A phenylalanine on a loop of MraZ, a transcriptional regulator from Monoglobus, stood out at this binding site, with side chains from a loop and two helices of a 93-residue minibinder gathered around it. All structures and binding effects described here came from computation, not measurement.

Target sequence: MDFKCTVQVRKEAAEVLIGEHMQTVDAKFRVNIPSGFRADLGSVFVVAKGVNCIAVYPKEEWIKFLEGLTDVKKLRFFASGSKECELDTQGRIVIPPNLREYIGLKKEIAVIGAFKRVEIWDRETWNNYFDSDTYSAENIGSLLRPEELI

Starting binder: SPSSWVSKEEYERLAKAIIRLLRKYAKNGGDKSDLRSVVNALAILLEYYKNAKKLSKKRRKALISAIREAIKLARGHKYKKFLRKVLRLLEKS

Predicted complex (target, then binder):
Amino acid sequence: MDFKCTVQVRKEAAEVLIGEHMQTVDAKFRVNIPSGFRADLGSVFVVAKGVNCIAVYPKEEWIKFLEGLTDVKKLRFFASGSKECELDTQGRIVIPPNLREYIGLKKEIAVIGAFKRVEIWDRETWNNYFDSDTYSAENIGSLLRPEELI
Amino acid sequence: SPSSWVSKEEYERLAKAIIRLLRKYAKNGGDKSDLRSVVNALAILLEYYKNAKKLSKKRRKALISAIREAIKLARGHKYKKFLRKVLRLLEKS
């Protein structure tokens, strides 16, 4: 199979970082990155703290995220404990201990595509968050800033 | 704001992926797990709502149509109202 044919197929079938993948971590706290997310993550990416999750950024998106922070406290919070990572030969990453502790990671996890990044959640925390009233019609306004409604 | 910036191509890809999720939901007869994926993906779309006018007319029309079909299948579900509000926002832009 020649390189052009493989690249053409992947581009035309290119996946976007969206979707919900339930899995369990193994004894070494390795997480399988869904094959559909791997091309967009690239060969080197950053794992960092997210709000109630572990955020996994393509390196370029990580830099853009940091450049968008104007508050030093937010910058310290998100940059603290971050680590560059690569997939192993089986498409997995080892979750750093500080990030496991930060989110209270158990064996069951949710791997979530969030368009510009991947998110890793404790599964119970994700299900509670998702099944709450966060996405109710009453709360849709909290998903948009006023200037974004125009 | 860099967090809400996307290119036309990126927004088109996001919309295409959401249409696929909506169509999968419809093909599977309104399966609850497919609805979760749709709702999450639409919430992401809303983070980039100011880019909605970057969609081609054909893409916008397909997305609106797919959401309308999903609303029919989500009858009685708590997220039906969420889907309706997303639809109205997209129709305005």
């Amino acid at each position: 199979m020649d390189f052009k044919c493989t690249v053409q197929v992947r581009k035309e079938a290119a996946e976007v970082l969206i979707g919900e993948h339930m899995q369990t971590v193994d004894a070494k706290f390795r997480v399988n990155i869904p094959s559909g997310f791997r091309a967009d993550l690239g060969s080197v990416f950053v794992v960092a703290k997210g709000v109630n999750c572990i955020a996994v950024y393509p390196k370029e998106e990580w830099i853009k995220f940091l450049e968008g922070l104007t508050d030093v406290k937010k910058l310290r919070f998100f940059a603290s404990g971050s680590k560059e990572c690569e997939l192993d030969t089986q498409g997995r990453i080892v979750i750093p201990p500080n990030l496991r502790e930060y989110i209270g990671l158990k064996k069951e996890i949710a791997v979530i595509g969030a368009f510009k990044r991947v998110e890793i959640w404790d599964r119970e925390t994700w299900n509670n968050y998702f099944d709450s009233d966060t996405y109710s019609a009453e709360n849709i306004g909290s998903l948009l800033r006023p200037e974004e409604l125009i | 704001s860099p967090s809400s910036w996307v290119s036309k191509e990126e927004y088109e890809r996001l919309a295409k992926a959401i249409i696929r999720l909506l169509r999968k939901y419809a093909k599977n007869g309104g399966d609850k797990s497919d609805l979760r994926s749709v709702v999450n993906a639409l919430a992401i779309l809303l983070e980039y709502y100011k880019n909605a006018k970057k969609l081609s007319k054909k893409r916008r029309k397909a997305l609106i149509s797919a959401i309308r079909e999903a609303i029919k299948l989500a009858r009685g579900h708590k997220y039906k109202k969420f889907l309706r509000k997303v639809l109205r926002l997209l129709e305005k832009s």

That phenylalanine, target F115, met binder V6, L14, I44 and Y48. Binder helix 1 also lay against target V16 and I18, while helices 2 and 4 covered target W126, F130, Y135 and I140.

## Design 1: R20K and L46I

Binder R20 in helix 1 had no stable partner, while L46 in helix 2 rested against target I140 and L144. Together, R20K and L46I were computed to be neutral. K20 stayed free and I46 kept only I140, suggesting that the L144 contact was dispensable.

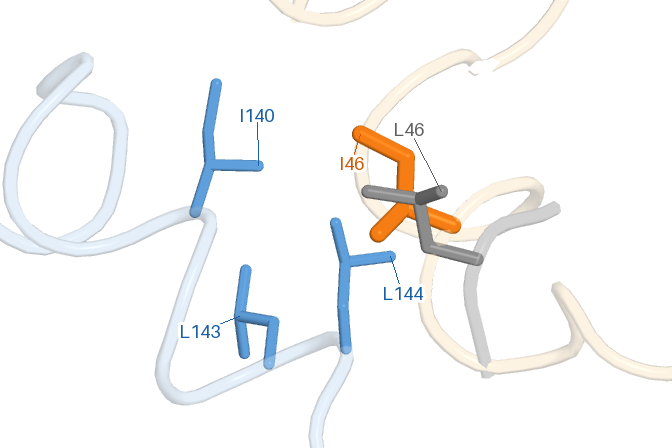
L46I near target I140, L143 and L144, with the old side chain gray, the new one orange and target residues blue. In every panel, a dashed line is a polar contact in that particular model; the text counts only contacts that most of the models share.

## Design 2: K78T and K85E

In binder helix 4, K78 hydrogen-bonded to the backbone of target D131, and K85 lay against target I140. K78T with K85E made no appreciable computed difference. T78 lost the bond and only grazed target Y135. E85 still met I140, probably because glutamate, like lysine, has a nonpolar stem.

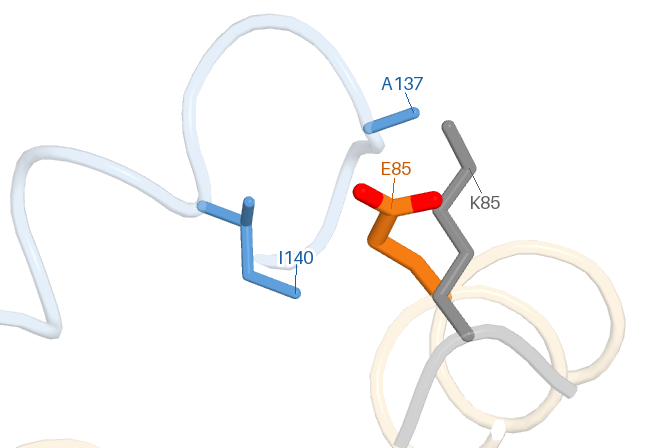
K85E beside target A137 and I140.

## Design 3: R13Y

R13Y replaced a helix 1 arginine that brushed target E15 and V16. The mutation was computed to be unfavorable. Tyrosine made only glancing contact with target A14 and V16. Losing a positive charge near E15 may have mattered, though such faint contacts offered little evidence.

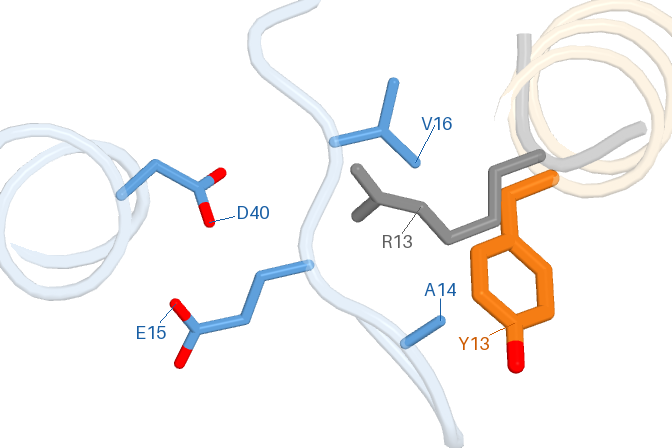
R13Y with target A14, E15, V16 and D40.

## Design 4: E47D

Binder E47 in helix 2 lacked a consistent target contact, and E47D shortened it while keeping its charge. Predicted binding stayed about level. Aspartate skimmed target S142 and L143, apparently too lightly to matter.

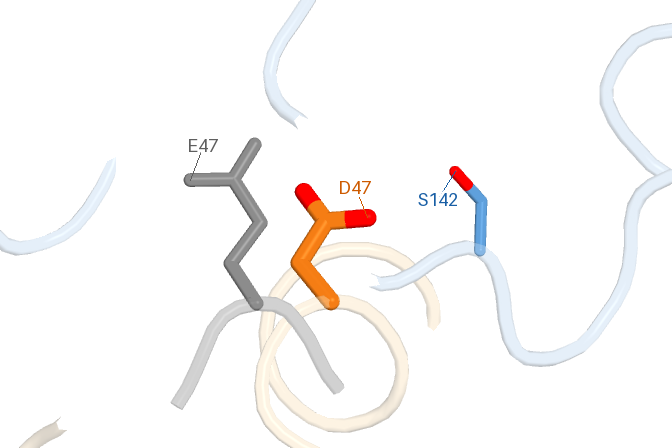
E47D near target S142.

## Design 5: Y49A

Y49A removed a helix 2 ring that lightly touched target L144. This was computed to be neutral. Alanine had no lasting partner, while binder S37 gained a hydrogen bond to the backbone of target E20. The ring seemed to contribute little.

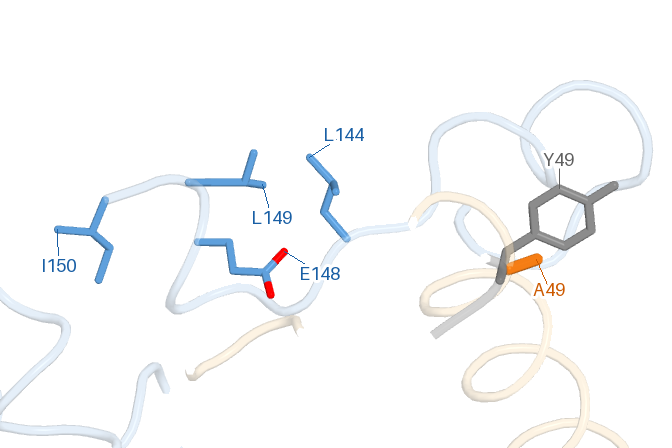
Y49A with target L144, E148, L149 and I150.

## Design 6: R20F and V39Q

R20F changed the unengaged helix 1 arginine, and V39Q changed a helix 2 valine nestled against target F130 and Y135. The pair was computed to be unfavorable. F20 reached target A13, but Q39 retained only F130. Binder Y79 also lost its packing against F130, as did binder F82 against Y135. A polar amide plausibly disturbed this aromatic patch, although neither mutation was tested alone.

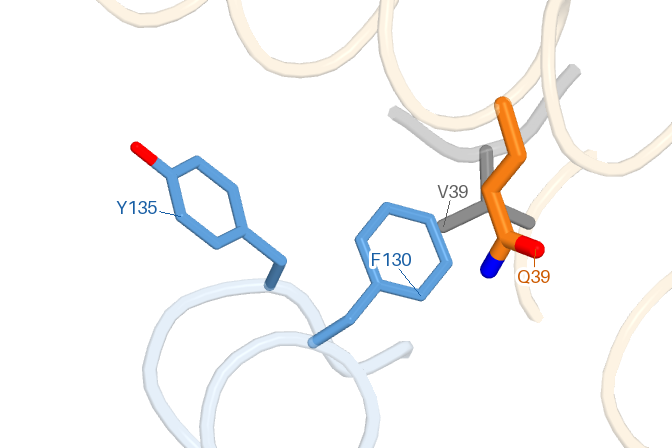
V39Q beside target F130 and Y135.

## Design 7: I18E

Binder I18 in helix 1 made marginal contact with the target's own I18. For I18E, the computed effect was unfavorable. Glutamate found no steady partner. A charge may have been poorly accommodated in this nonpolar position, perhaps affecting the binder's own fold.

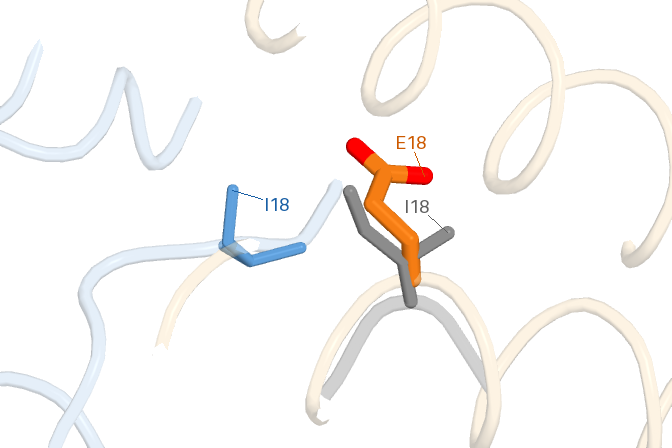
Binder I18E near target I18.

## Design 8: Y49H

Y49H put a smaller, more polar ring in place of the tyrosine that grazed target L144. The prediction hardly moved. Histidine, like alanine, made no persistent contact, again suggesting that little depended on this side chain.

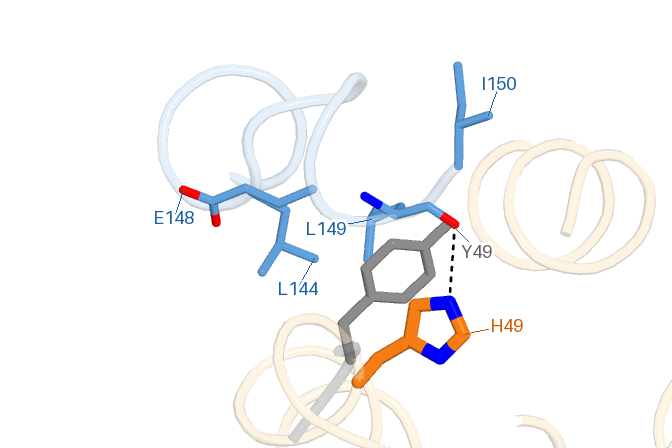
Y49H with target L144, E148, L149 and I150.

## Design 9: Y48W

Binder Y48 in helix 2 leaned on target F115. Enlarging it through Y48W was computed to be favorable, and this became the best design so far. Tryptophan kept F115 and reached target K116 and R145, its broader ring probably covering more surface. Elsewhere, binder S3 gained a hydrogen bond to the backbone of target G68, and binder L46 met target L143. W48 was carried forward.

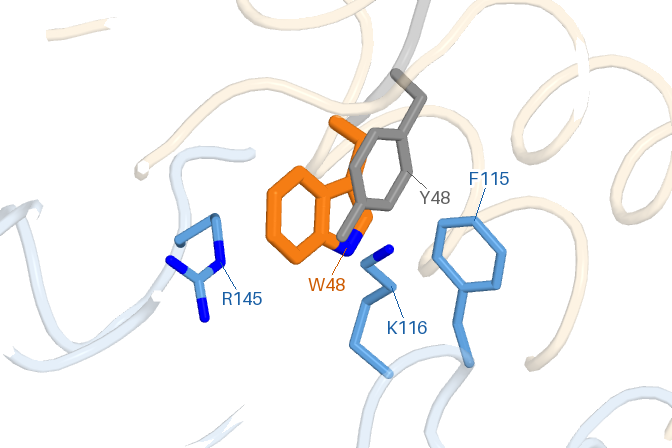
Y48W with target F115, K116 and R145.

## Design 10: S3Y

S3, in the binder's opening loop, lay against target K64 and E67 and bonded to the G68 backbone. S3Y was computed to be unfavorable. Tyrosine kept none of these contacts, and target L143 exchanged binder L46 for F82. The bulky ring likely could not fit where serine had.

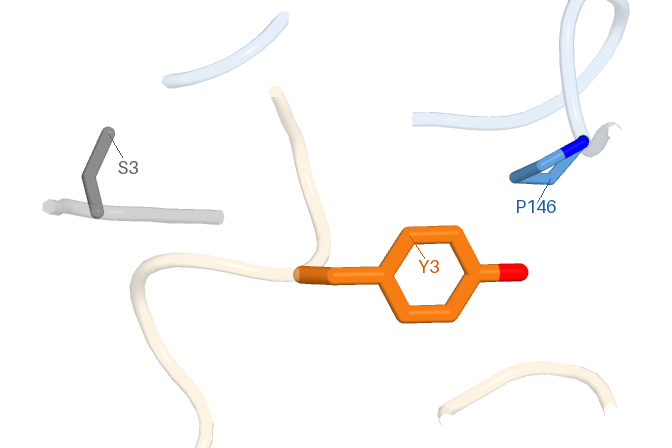
S3Y near target P146, with the old binder laid onto the new pose.

## Design 11: K78N

K78N shortened the helix 4 lysine, which now hydrogen-bonded to the backbones of target D131 and S132. The computed result was unfavorable. Asparagine merely brushed target D133 and Y135. Binder R36 lost its salt bridge to D131, and binder S3 and L46 lost their new links to target G68 and L143. Since threonine had been tolerated in design 2, albeit in a different background, these wider losses may have mattered more than the lysine's own bonds.

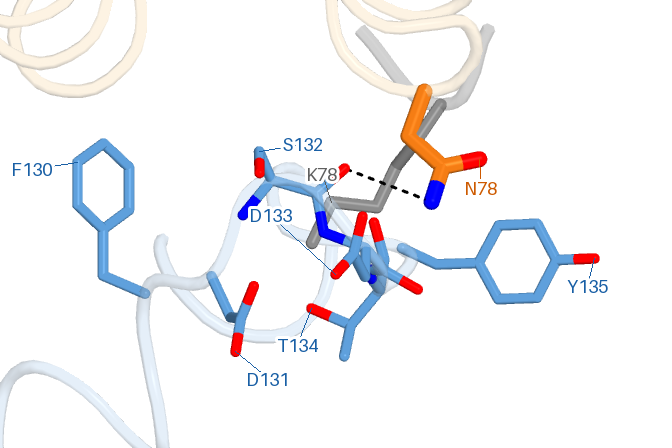
K78N beside target residues F130 through Y135.

## Design 12: N40I

Binder N40 in helix 2 sat against target W126. N40I was computed to be favorable and joined W48 in the best design so far. Isoleucine contacted target E20 and F130 as well as W126, and its hydrocarbon side chain probably suited those rings better than an amide did. The gain came despite losing the bond between binder S3 and target G68.

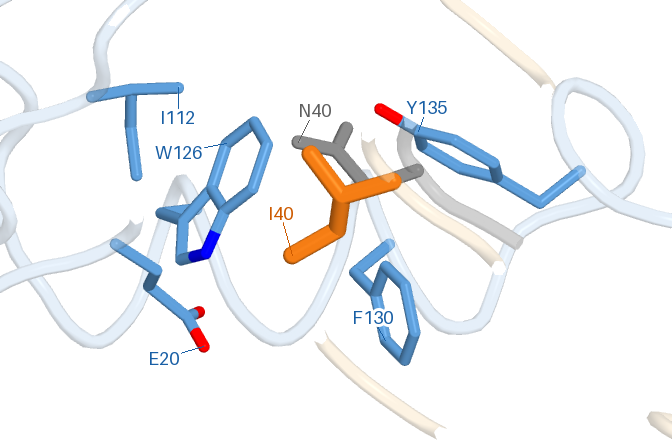
N40I among target E20, I112, W126, F130 and Y135.

## Design 13: A43H and Y79R

Binder A43 in helix 2 touched target Y135, and Y79 in helix 4 rested on target F130. Combining A43H and Y79R was computed to be favorable, so both entered the best design so far.

H43 kept Y135, reached target L143 and hydrogen-bonded to the backbone of target T134. R79 lay along F130, bonded to its backbone and formed a salt bridge with target D131. Binder E47 and L89 also picked up target L143 and I140, respectively. Both new residues added polar interactions while preserving packing, a plausible explanation, but their contributions could not be separated.

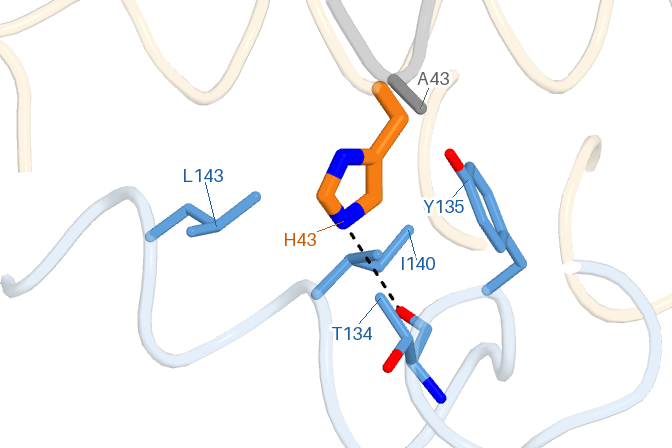
A43H with target T134, Y135, I140 and L143.

## Design 14: E10L and L14I

In binder helix 1, E10 formed a salt bridge with target K116 while sitting near the like-charged E61, and L14 contacted target I18 and F115. E10L with L14I was computed to be strongly unfavorable. The binder could no longer be placed reliably, leaving its new contacts unknown. Losing the salt bridge, crowding F115 with a differently branched side chain, or both could have been responsible.

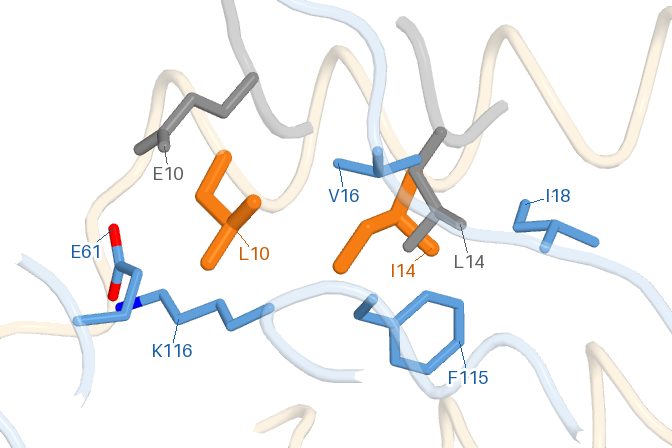
E10L and L14I with target V16, I18, E61, F115 and K116.

## Design 15: R20T

By now, binder R20 rested against target A13. R20T left predicted binding essentially unchanged. Threonine gave up that contact, which was probably peripheral, consistent with the earlier tolerance of lysine.

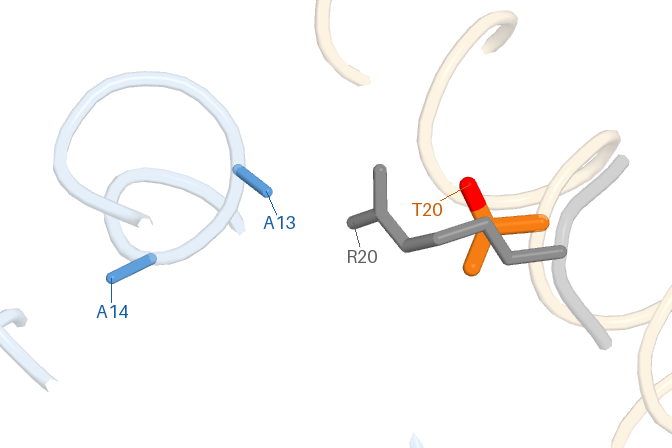
R20T near target A13 and A14.

## Design 16: E47M

E47M removed the charge from a helix 2 residue that now lay against target L143. It was computed to be neutral. Methionine only skirted target L143 and L149, suggesting that extra hydrophobicity offered little without a close fit.

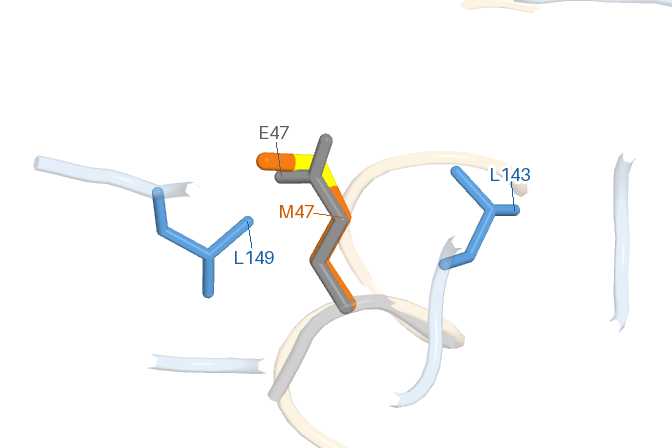
E47M beside target L143 and L149.

## The final design and the target's preferences

Design 13 was the best overall, carrying N40I, A43H, Y48W and Y79R. It was computed to be far more favorable than the start, with a confidently predicted interface.

Final binder: SPSSWVSKEEYERLAKAIIRLLRKYAKNGGDKSDLRSVVIALHILLEWYKNAKKLSKKRRKALISAIREAIKLARGHKRKKFLRKVLRLLEKS

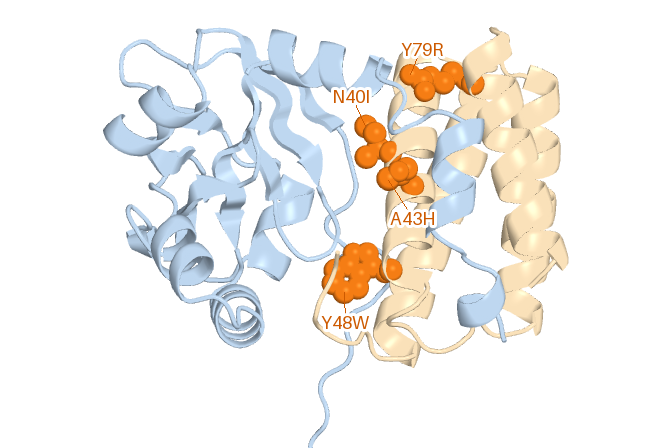
The final complex, with the target pale blue, the binder pale orange and side chains that differ from the start as orange spheres.

The predictions favored close nonpolar packing on two aromatic patches. Around target F115, this meant a large ring at binder position 48, alongside V6, L14 and I44. Across target W126, F130 and Y135, it meant branched hydrophobic residues at binder positions 39 and 40. Binder L46, F82 and L89 extended that surface over target I140.

Polar residues were favored where they had partners. Binder H43 and R79, tested only together, combined packing with hydrogen bonds to the target backbone. Binder E10, R36 and R79 met opposite charges at target K116, E20 and D131, respectively.

The predictions argued against tyrosine at binder positions 3 or 13, glutamate at 18, asparagine at 78, R20F with V39Q, and especially E10L with L14I. Binder positions 47 and 49 tolerated the substitutions tried, without predicted gain.